Designing a minibinder for an iron complex transport system ATP-binding protein

The target is an iron complex transport system ATP-binding protein, with the sequence: MKLDLQNVKAGYGKLTILHDISVNFVPGEVTALIGQNGCGKSTLLKTIMGFLDLQRGSITLDGRDIRSFHRKKLAQLVSYLPQESYCPDYLTLGQLIELSSYARNSLFSGPSDEDRQYFHEVLEIVGLGDKAHLPVNSLSGGQKQRAWLALVLAQKTDMILLDEPVNHLDVKYQYAILKLVRDLSCELKKTIIVVLHDINLATYFADYVVMLKAGKIHAHGRTQEVVTETNLQQVFGIPAELFIHNGHIICQPYPASAQSVHHMEE

The starting minibinder is: MSSGEYFAILLVEITKEDYEELREKAESGSMPKEKVIRMLEMVLDFLLFLRRIFGDPKELPRVRRMLNELIEKTRDLIEELQ

Predicted complex (target, then binder):
Amino acid sequence: MKLDLQNVKAGYGKLTILHDISVNFVPGEVTALIGQNGCGKSTLLKTIMGFLDLQRGSITLDGRDIRSFHRKKLAQLVSYLPQESYCPDYLTLGQLIELSSYARNSLFSGPSDEDRQYFHEVLEIVGLGDKAHLPVNSLSGGQKQRAWLALVLAQKTDMILLDEPVNHLDVKYQYAILKLVRDLSCELKKTIIVVLHDINLATYFADYVVMLKAGKIHAHGRTQEVVTETNLQQVFGIPAELFIHNGHIICQPYPASAQSVHHMEE
Amino acid sequence: MSSGEYFAILLVEITKEDYEELREKAESGSMPKEKVIRMLEMVLDFLLFLRRIFGDPKELPRVRRMLNELIEKTRDLIEELQ
């Protein structure tokens, strides 16, 4: 499934956050979206999902304008995990996950036995397999984040947009979840866009990187071509050493001097 | 927008599409009114369920308004068809 943005301008009312975004996302691959806070990463995902009106430009899925889809049809194609979580009262984790199939099932039928087995598998992967009977609101903050990720995965869409899905999680869950994300692209050819803060998670798990700076594409392409000392300096203002370990780029940042930080902000 | 708010909006919008489809079937006569009423009652029950779990007016005022509007439309249509 090919997502293509052409000259996209968007924001909130009169405030423009995305200024002129032209990029396509490689089908069946993992693309990490990185950049400083406030540069437009979440705004880009919200704009793709239709929560912000386009001020200019177009967004297409396989050549069809994304705004031409009915909501139910779009929900069968694209799933989305926003950055923040809110957990409803009175709903168990199992009930929440079952609601995930609503777009591909009707209100008048339920999830199939195959879906129920898949829900169990997804809960196991995120480390919540024994917690389906618990109210979602009783879960810890990290468990709540993993619960919402499980719900997104259980929607079984061909495209998945994840806004900081591993933020604040223990390292074992960060790696387990991102390994699942990579396996979904490798084995099932799902197209995945993931907002990450940790550069080493991006270089380890993503085939492609998009760097945003101030609402514009700074660089995009294969991870090895985009994650460079120059680009990290220009986008994040950090000096770093890059080296290869087991075929992956490792970024070792080090503190910038006060003079170096001053020069970078010019 | 939180994950809960996004998901609730998604569910309400999908359910609104189900409501619109049923209204059209009743208007065209392609489905018996009695069957449309029963299916609209299932829609109403689901919307009331969603309002119970997602419709906190303090936390999710937009979702609450969306649910209240669609609930009212669904009740009105059921009454109209009876």
């Amino acid at each position: 499934m090919k997502l293509d943005l052409q000259n996209v301008k968007a924001g909130y009312g009169k405030l423009t956050i995305l200024h002129d975004i032209s990029v396509n996302f490689v089908p069946g691959e993992v693309t990490a979206l990185i950049g400083q806070n406030g540069c437009g990463k979440s705004t880009l995902l919200k704009t793709i999902m239709g929560f912000l009106d386009l001020q200019r430009g177009s967004i297409t899925l396989d050549g069809r304008d994304i705004r031409s889809f009915h909501r139910k049809k779009l929900a069968q194609l694209v799933s989305y995990l926003p950055q923040e979580s809110y957990c409803p009262d009175y709903l168990t984790l199992g009930q929440l996950i079952e609601l995930s199939s609503y777009a591909r099932n009707s209100l008048f039928s339920g999830p199939s036995d195959e879906d129920r087995q898949y829900f169990h598998e997804v809960l196991e992967i995120v480390g919540l397999g024994d917690k389906a009977h618990l109210p979602v609101n009783s879960l810890s903050g990290g468990q709540k984040q993993r619960a919402w990720l499980a719900l997104v995965l259980a929607q079984k869409t061909d495209m998945i947009l994840l806004d900081e899905p591993v933020n604040h999680l223990d390292v074992k869950y960060q790696y387990a979840i991102l390994k699942l994300v990579r396996d979904l692209s490798c084995e099932l050819k799902k197209t995945i866009i993931v907002v990450l803060h940790d550069i080493n998670l991006a270089t380890y798990f993503a085939d492609y990187v998009v760097m945003l700076k101030a609402g514009k594409i700074h660089a995009h392409g294969r991870t090895q071509e985009v994650v460079t000392e120059t680009n990290l300096q220009q986008v994040f203002g950090i000096p770093a050493e890059l080296f290869i370990h087991n075929g992956h780029i490792i970024c070792q940042p080090y503190p910038a001097s006060a003079q170096s930080v001053h020069h970078m902000e010019e | 927008m939180s994950s809960g708010e996004y998901f609730a909006i998604l569910l309400v919008e999908i359910t609104k599409e189900d409501y619109e489809e049923l209204r059209e079937k009743a208007e065209s006569g392609s489905m018996p009114k009695e069957k449309v009423i029963r299916m609209l009652e299932m829609v109403l029950d689901f919307l009331l369920f969603l309002r119970r779990i997602f419709g906190d007016p303090k936390e999710l005022p937009r979702v609450r308004r969306m649910l209240n509007e669609l609930i009212e439309k669904t009740r009105d249509l059921i009454e109209e068809l009876q």

All structures and binding outcomes described here are computed predictions, untested by experiment.

With Ser3Leu, Ile14Leu and Met42Trp applied to the binder, binding to the target is presumably much reduced. In the starting design, Ser3 hydrogen-bonds to the target's Trp148 and Glu84 backbone, Ile14 rests against target Lys72, Tyr102 and Ala103, and Met42 meets target Phe108. The mutant cannot be placed reliably on the target, and no single edit can be blamed. The starting design remains the running best.

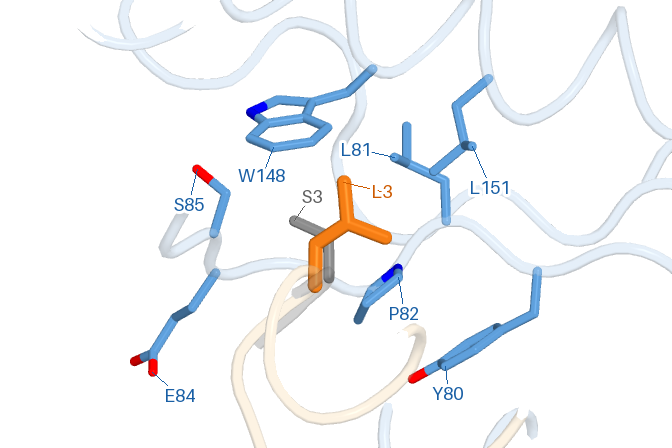
Ser3Leu is shown near target Pro82, Glu84 and Trp148, with the old side chain gray, the new one orange and target residues blue. Throughout, dashed lines are the polar contacts of just the one model drawn; some don't hold up in repeat predictions, and the text doesn't count them.

Against the running best, Phe7Trp is predicted to leave binding about unchanged. The larger ring retains the target's Ser100, Trp148 and Leu151 and reaches Gln155, but gives up Leu96 and Leu99. Binder Phe49 also loses target Leu99. The gains and losses may cancel, and Phe7 stays.

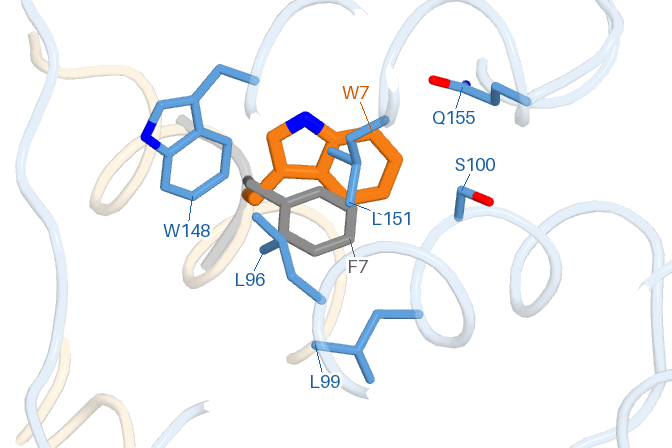
Phe7Trp is shown among target Leu96, Leu99, Trp148 and Gln155.

Probably, Ser3Arg leaves the binder holding the target less tightly. Arginine adds hydrogen bonds to the target's Gln145 and Pro82 backbone, but lacks serine's bond to Trp148. A small hydroxyl side chain seems to suit this site better than a long, charged one, and the edit is dropped.

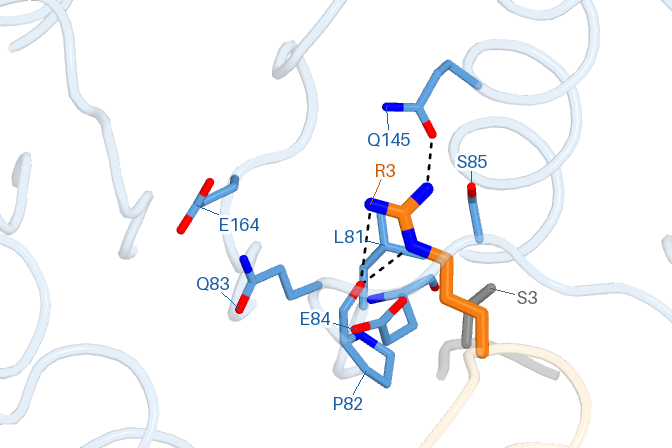
Ser3Arg is shown with target Pro82, Glu84 and Gln145.

Our model suggests that Ile53Pro enhances recognition of the target. In the binder's second helix, isoleucine touches target Pro88 and Leu91, whereas proline keeps only Leu91. Elsewhere, however, binder Arg52 gains target Tyr90, binder Phe54 gains target Leu91, and binder Ser3 hydrogen-bonds to the target's Tyr86 backbone. Proline may reshape the end of the helix so that other residues settle better. This mutant becomes the running best.

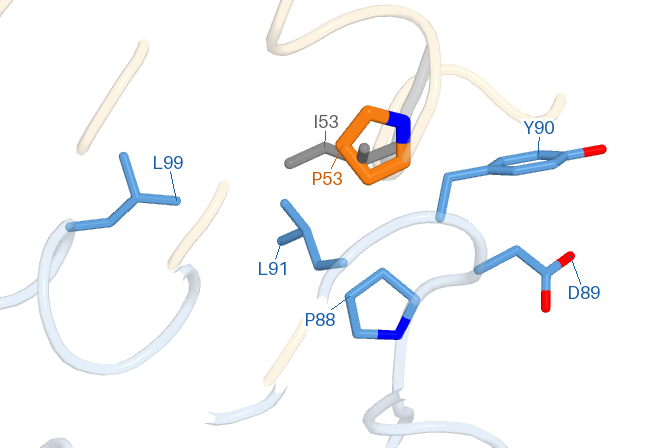
Ile53Pro is shown beside target Pro88, Tyr90 and Leu91.

The predicted binding outcome for Gly4Ala, Glu17Val and Phe54Tyr, compared with the running best, is a large loss. Ala4 leans on target Tyr86, and Tyr54 exchanges target Leu91 for Cys87. Val17 touches target Lys72 but cannot make glutamate's hydrogen bonds to the backbone of Arg71 and Lys72. Binder Ser3 also loses its backbone bond to target Glu84. The missing bonds are plausible causes, though the edits cannot be judged separately, and none is kept.

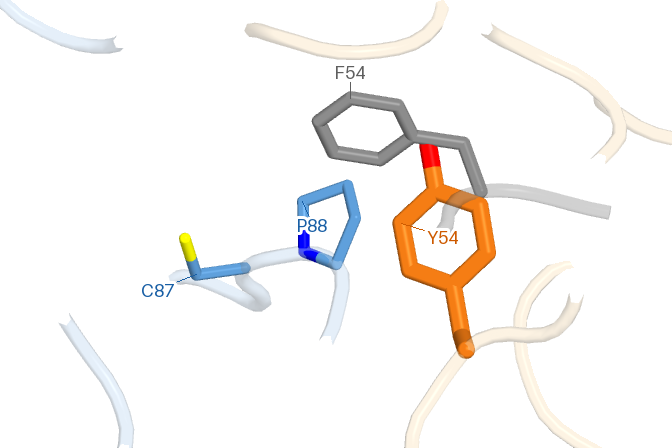
Phe54Tyr is shown near target Cys87 and Pro88, with the old binder laid onto the new pose.

With Arg52Tyr applied, binding is presumably reduced. Both side chains lie against target Tyr90, so the contacts do not explain the difference. Arg52 is retained.

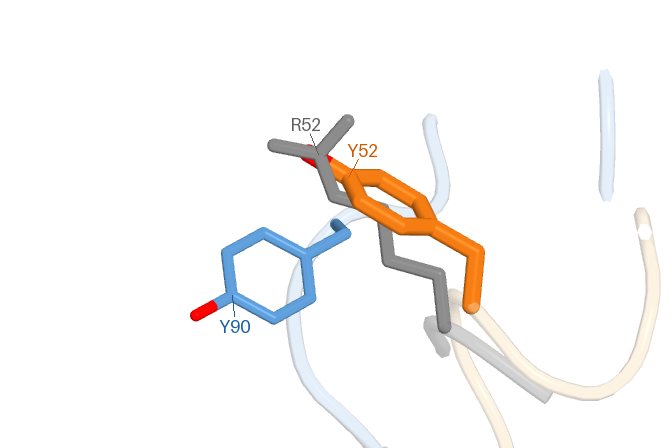
Arg52Tyr is shown next to target Tyr90.

Against the running best, Ile14Met is predicted to give a binder of about equal strength. Methionine keeps isoleucine's contacts with target Lys72, Tyr102 and Ala103 and also reaches Arg71. Either nonpolar side chain appears to serve, and Ile14 stays.

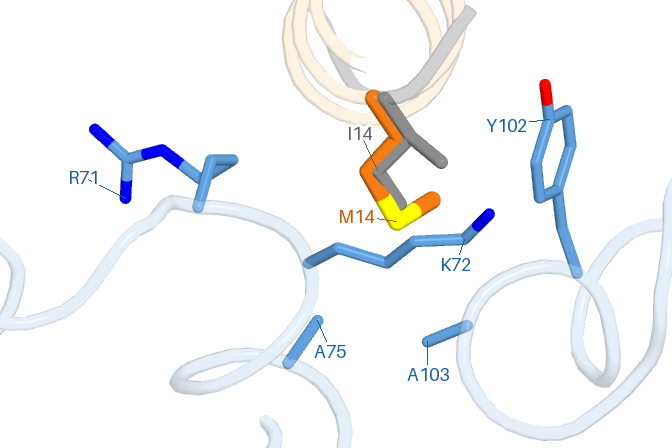
Ile14Met is shown among target Arg71, Lys72, Tyr102 and Ala103.

Probably, Glu17Lys leaves the binder gripping the target far less tightly. Glutamate lies against target His70 and Arg71 and accepts hydrogen bonds from the backbone of Arg71 and Lys72, while the mutant yields no dependable bound structure. A lysine side chain cannot accept those bonds, and this basic patch likely repels it. Glu17 is retained.

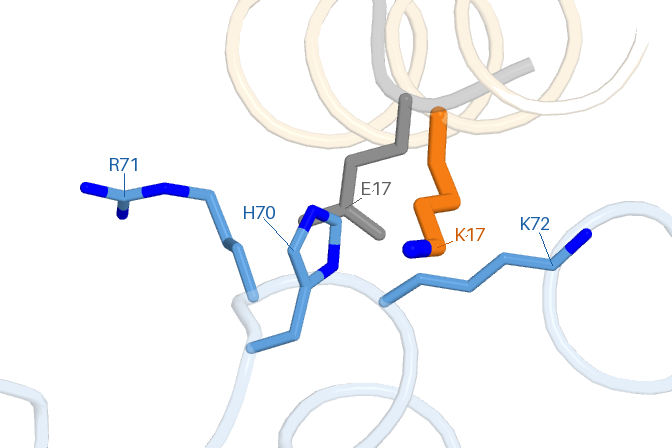
Glu17Lys is shown with target His70, Arg71 and Lys72.

Our model suggests that Glu59Thr has little effect on recognition of the target. Glutamate, in a binder loop, rests on target Tyr86, which threonine only grazes. The glutamate contact thus seems to be worth little, and the running best is unchanged.

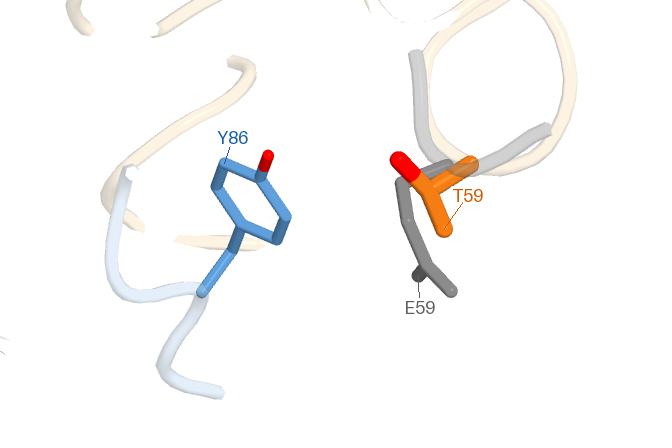
Glu59Thr is shown beside target Tyr86.

The computed binding outcome for Glu59Lys, set against the running best, is a gain. Lysine rests on target Tyr86 just as glutamate does. Since removing the acid with threonine makes no clear difference, the benefit may come from placing a positive charge near target Asp89, although no salt bridge appears. The edit is carried forward.

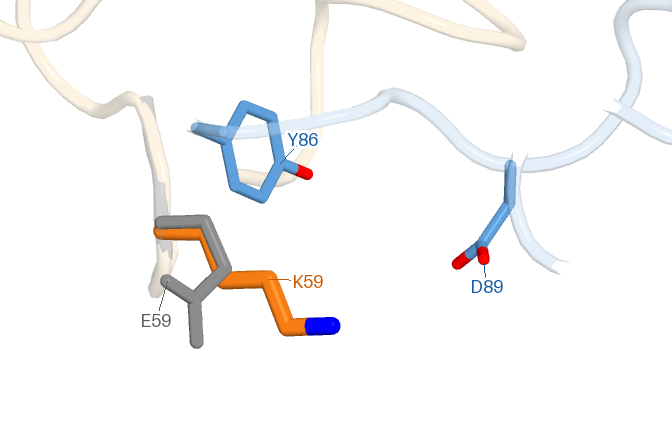
Glu59Lys is shown with target Tyr86 and Asp89.

With Ser2Asn applied, binding is presumably maintained. Asparagine, like serine, touches target Glu84 and Tyr86. Binder Pro53 picks up target Pro88 without evident benefit, and the mutant is set aside.

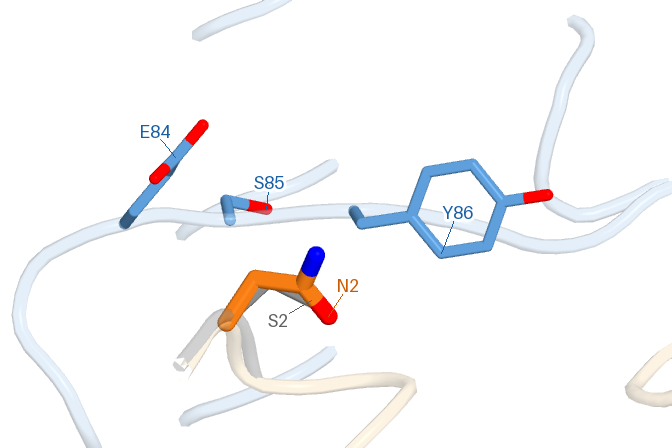
Ser2Asn is shown near target Glu84, Ser85 and Tyr86.

Against the running best, Met39Lys is predicted to leave binding much the same. Both residues lie against target Phe108, perhaps because lysine's hydrocarbon stem can stand in for methionine. Met39 stays.

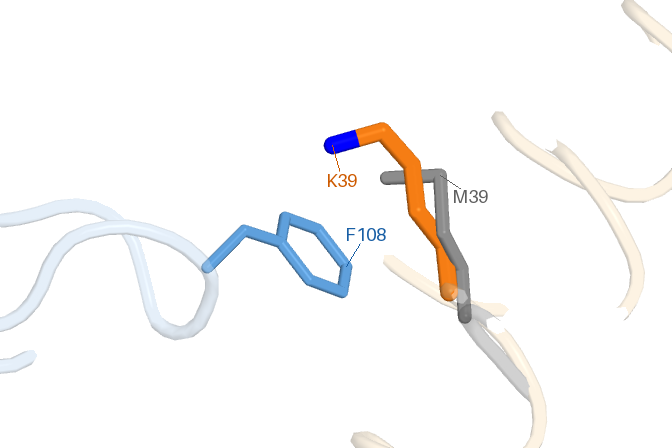
Met39Lys is shown next to target Phe108.

Probably, Ser3Ala, Phe7Leu and Lys59Glu together leave the binder attached less tightly. Ala3 keeps the backbone bond to target Glu84 but has no hydroxyl for the target's Trp148 and Tyr86 backbone. Leu7 holds target Leu96 and Ser100 while losing Leu99, Trp148 and Leu151. Glu59 still touches target Tyr86 but reverses an earlier gain. Each edit may contribute, and all are discarded.

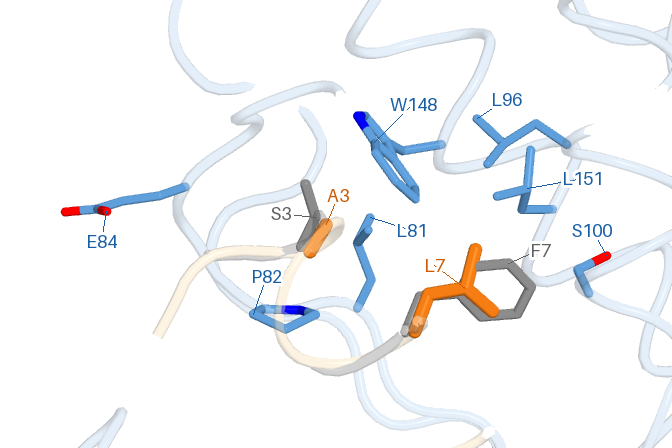
Ser3Ala and Phe7Leu are shown among target Pro82, Glu84, Leu96, Ser100 and Trp148.

Our model suggests that Ser2Asn, Glu41Arg and Phe49Tyr together enhance recognition of the target. Asn2 keeps target Glu84 and Tyr86, and binder Pro53 again picks up target Pro88. Neither residue at binder position 41 makes lasting contact with the target. Phe49 rests on target Leu91, whereas Tyr49 only brushes Leu91, Gln95 and Leu99. Ser2Asn alone is neutral, which points to the other edits or the combination, but the contacts offer no clear reason. This mutant becomes the running best.

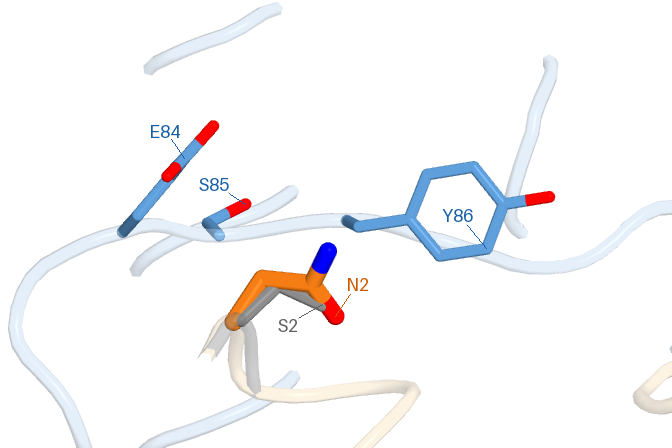
Ser2Asn is shown alongside target Glu84, Ser85 and Tyr86.

The best design overall carries Ser2Asn, Glu41Arg, Phe49Tyr, Ile53Pro and Glu59Lys, and is predicted to bind far better than the starting design. Its sequence is: MNSGEYFAILLVEITKEDYEELREKAESGSMPKEKVIRMLRMVLDFLLYLRRPFGDPKKLPRVRRMLNELIEKTRDLIEELQ

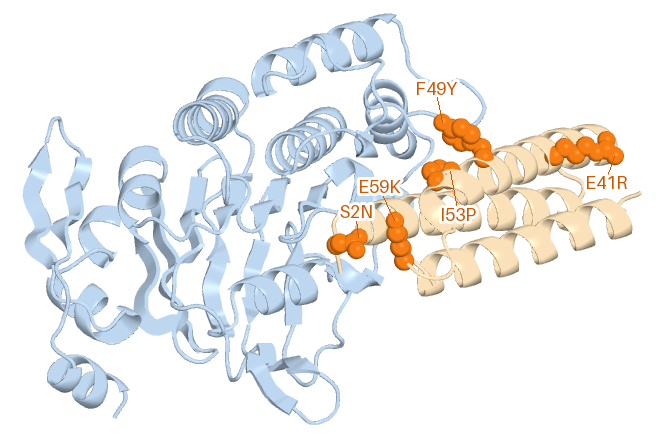
The whole final complex is shown with the target pale blue, the binder pale orange and the side chains that differ from the start as orange spheres.

For this target, the predictions favor a first helix with polar anchors on either side of a nonpolar middle. Binder position 3 prefers a small hydroxyl that can bond to target Trp148 and the nearby backbone, and position 17 prefers an acid facing the backbone of target Arg71 and Lys72. Binder Glu13 and Asp18 form salt bridges with those same basic residues, though neither is tested by an edit. Between the anchors, position 7 accepts either phenylalanine or tryptophan against target Trp148 and Leu151, and position 14 accepts isoleucine or methionine.

The binder's second helix covers target Leu99, Leu107 and Phe108 with nonpolar side chains, although lysine is tolerated at position 39. Facing the target loop from Tyr86 to Leu91, the predictions favor arginine over tyrosine at binder position 52, proline at 53 and lysine at 59. They argue against arginine at 3, lysine at 17, and combinations of edits that give up the anchoring hydrogen bonds.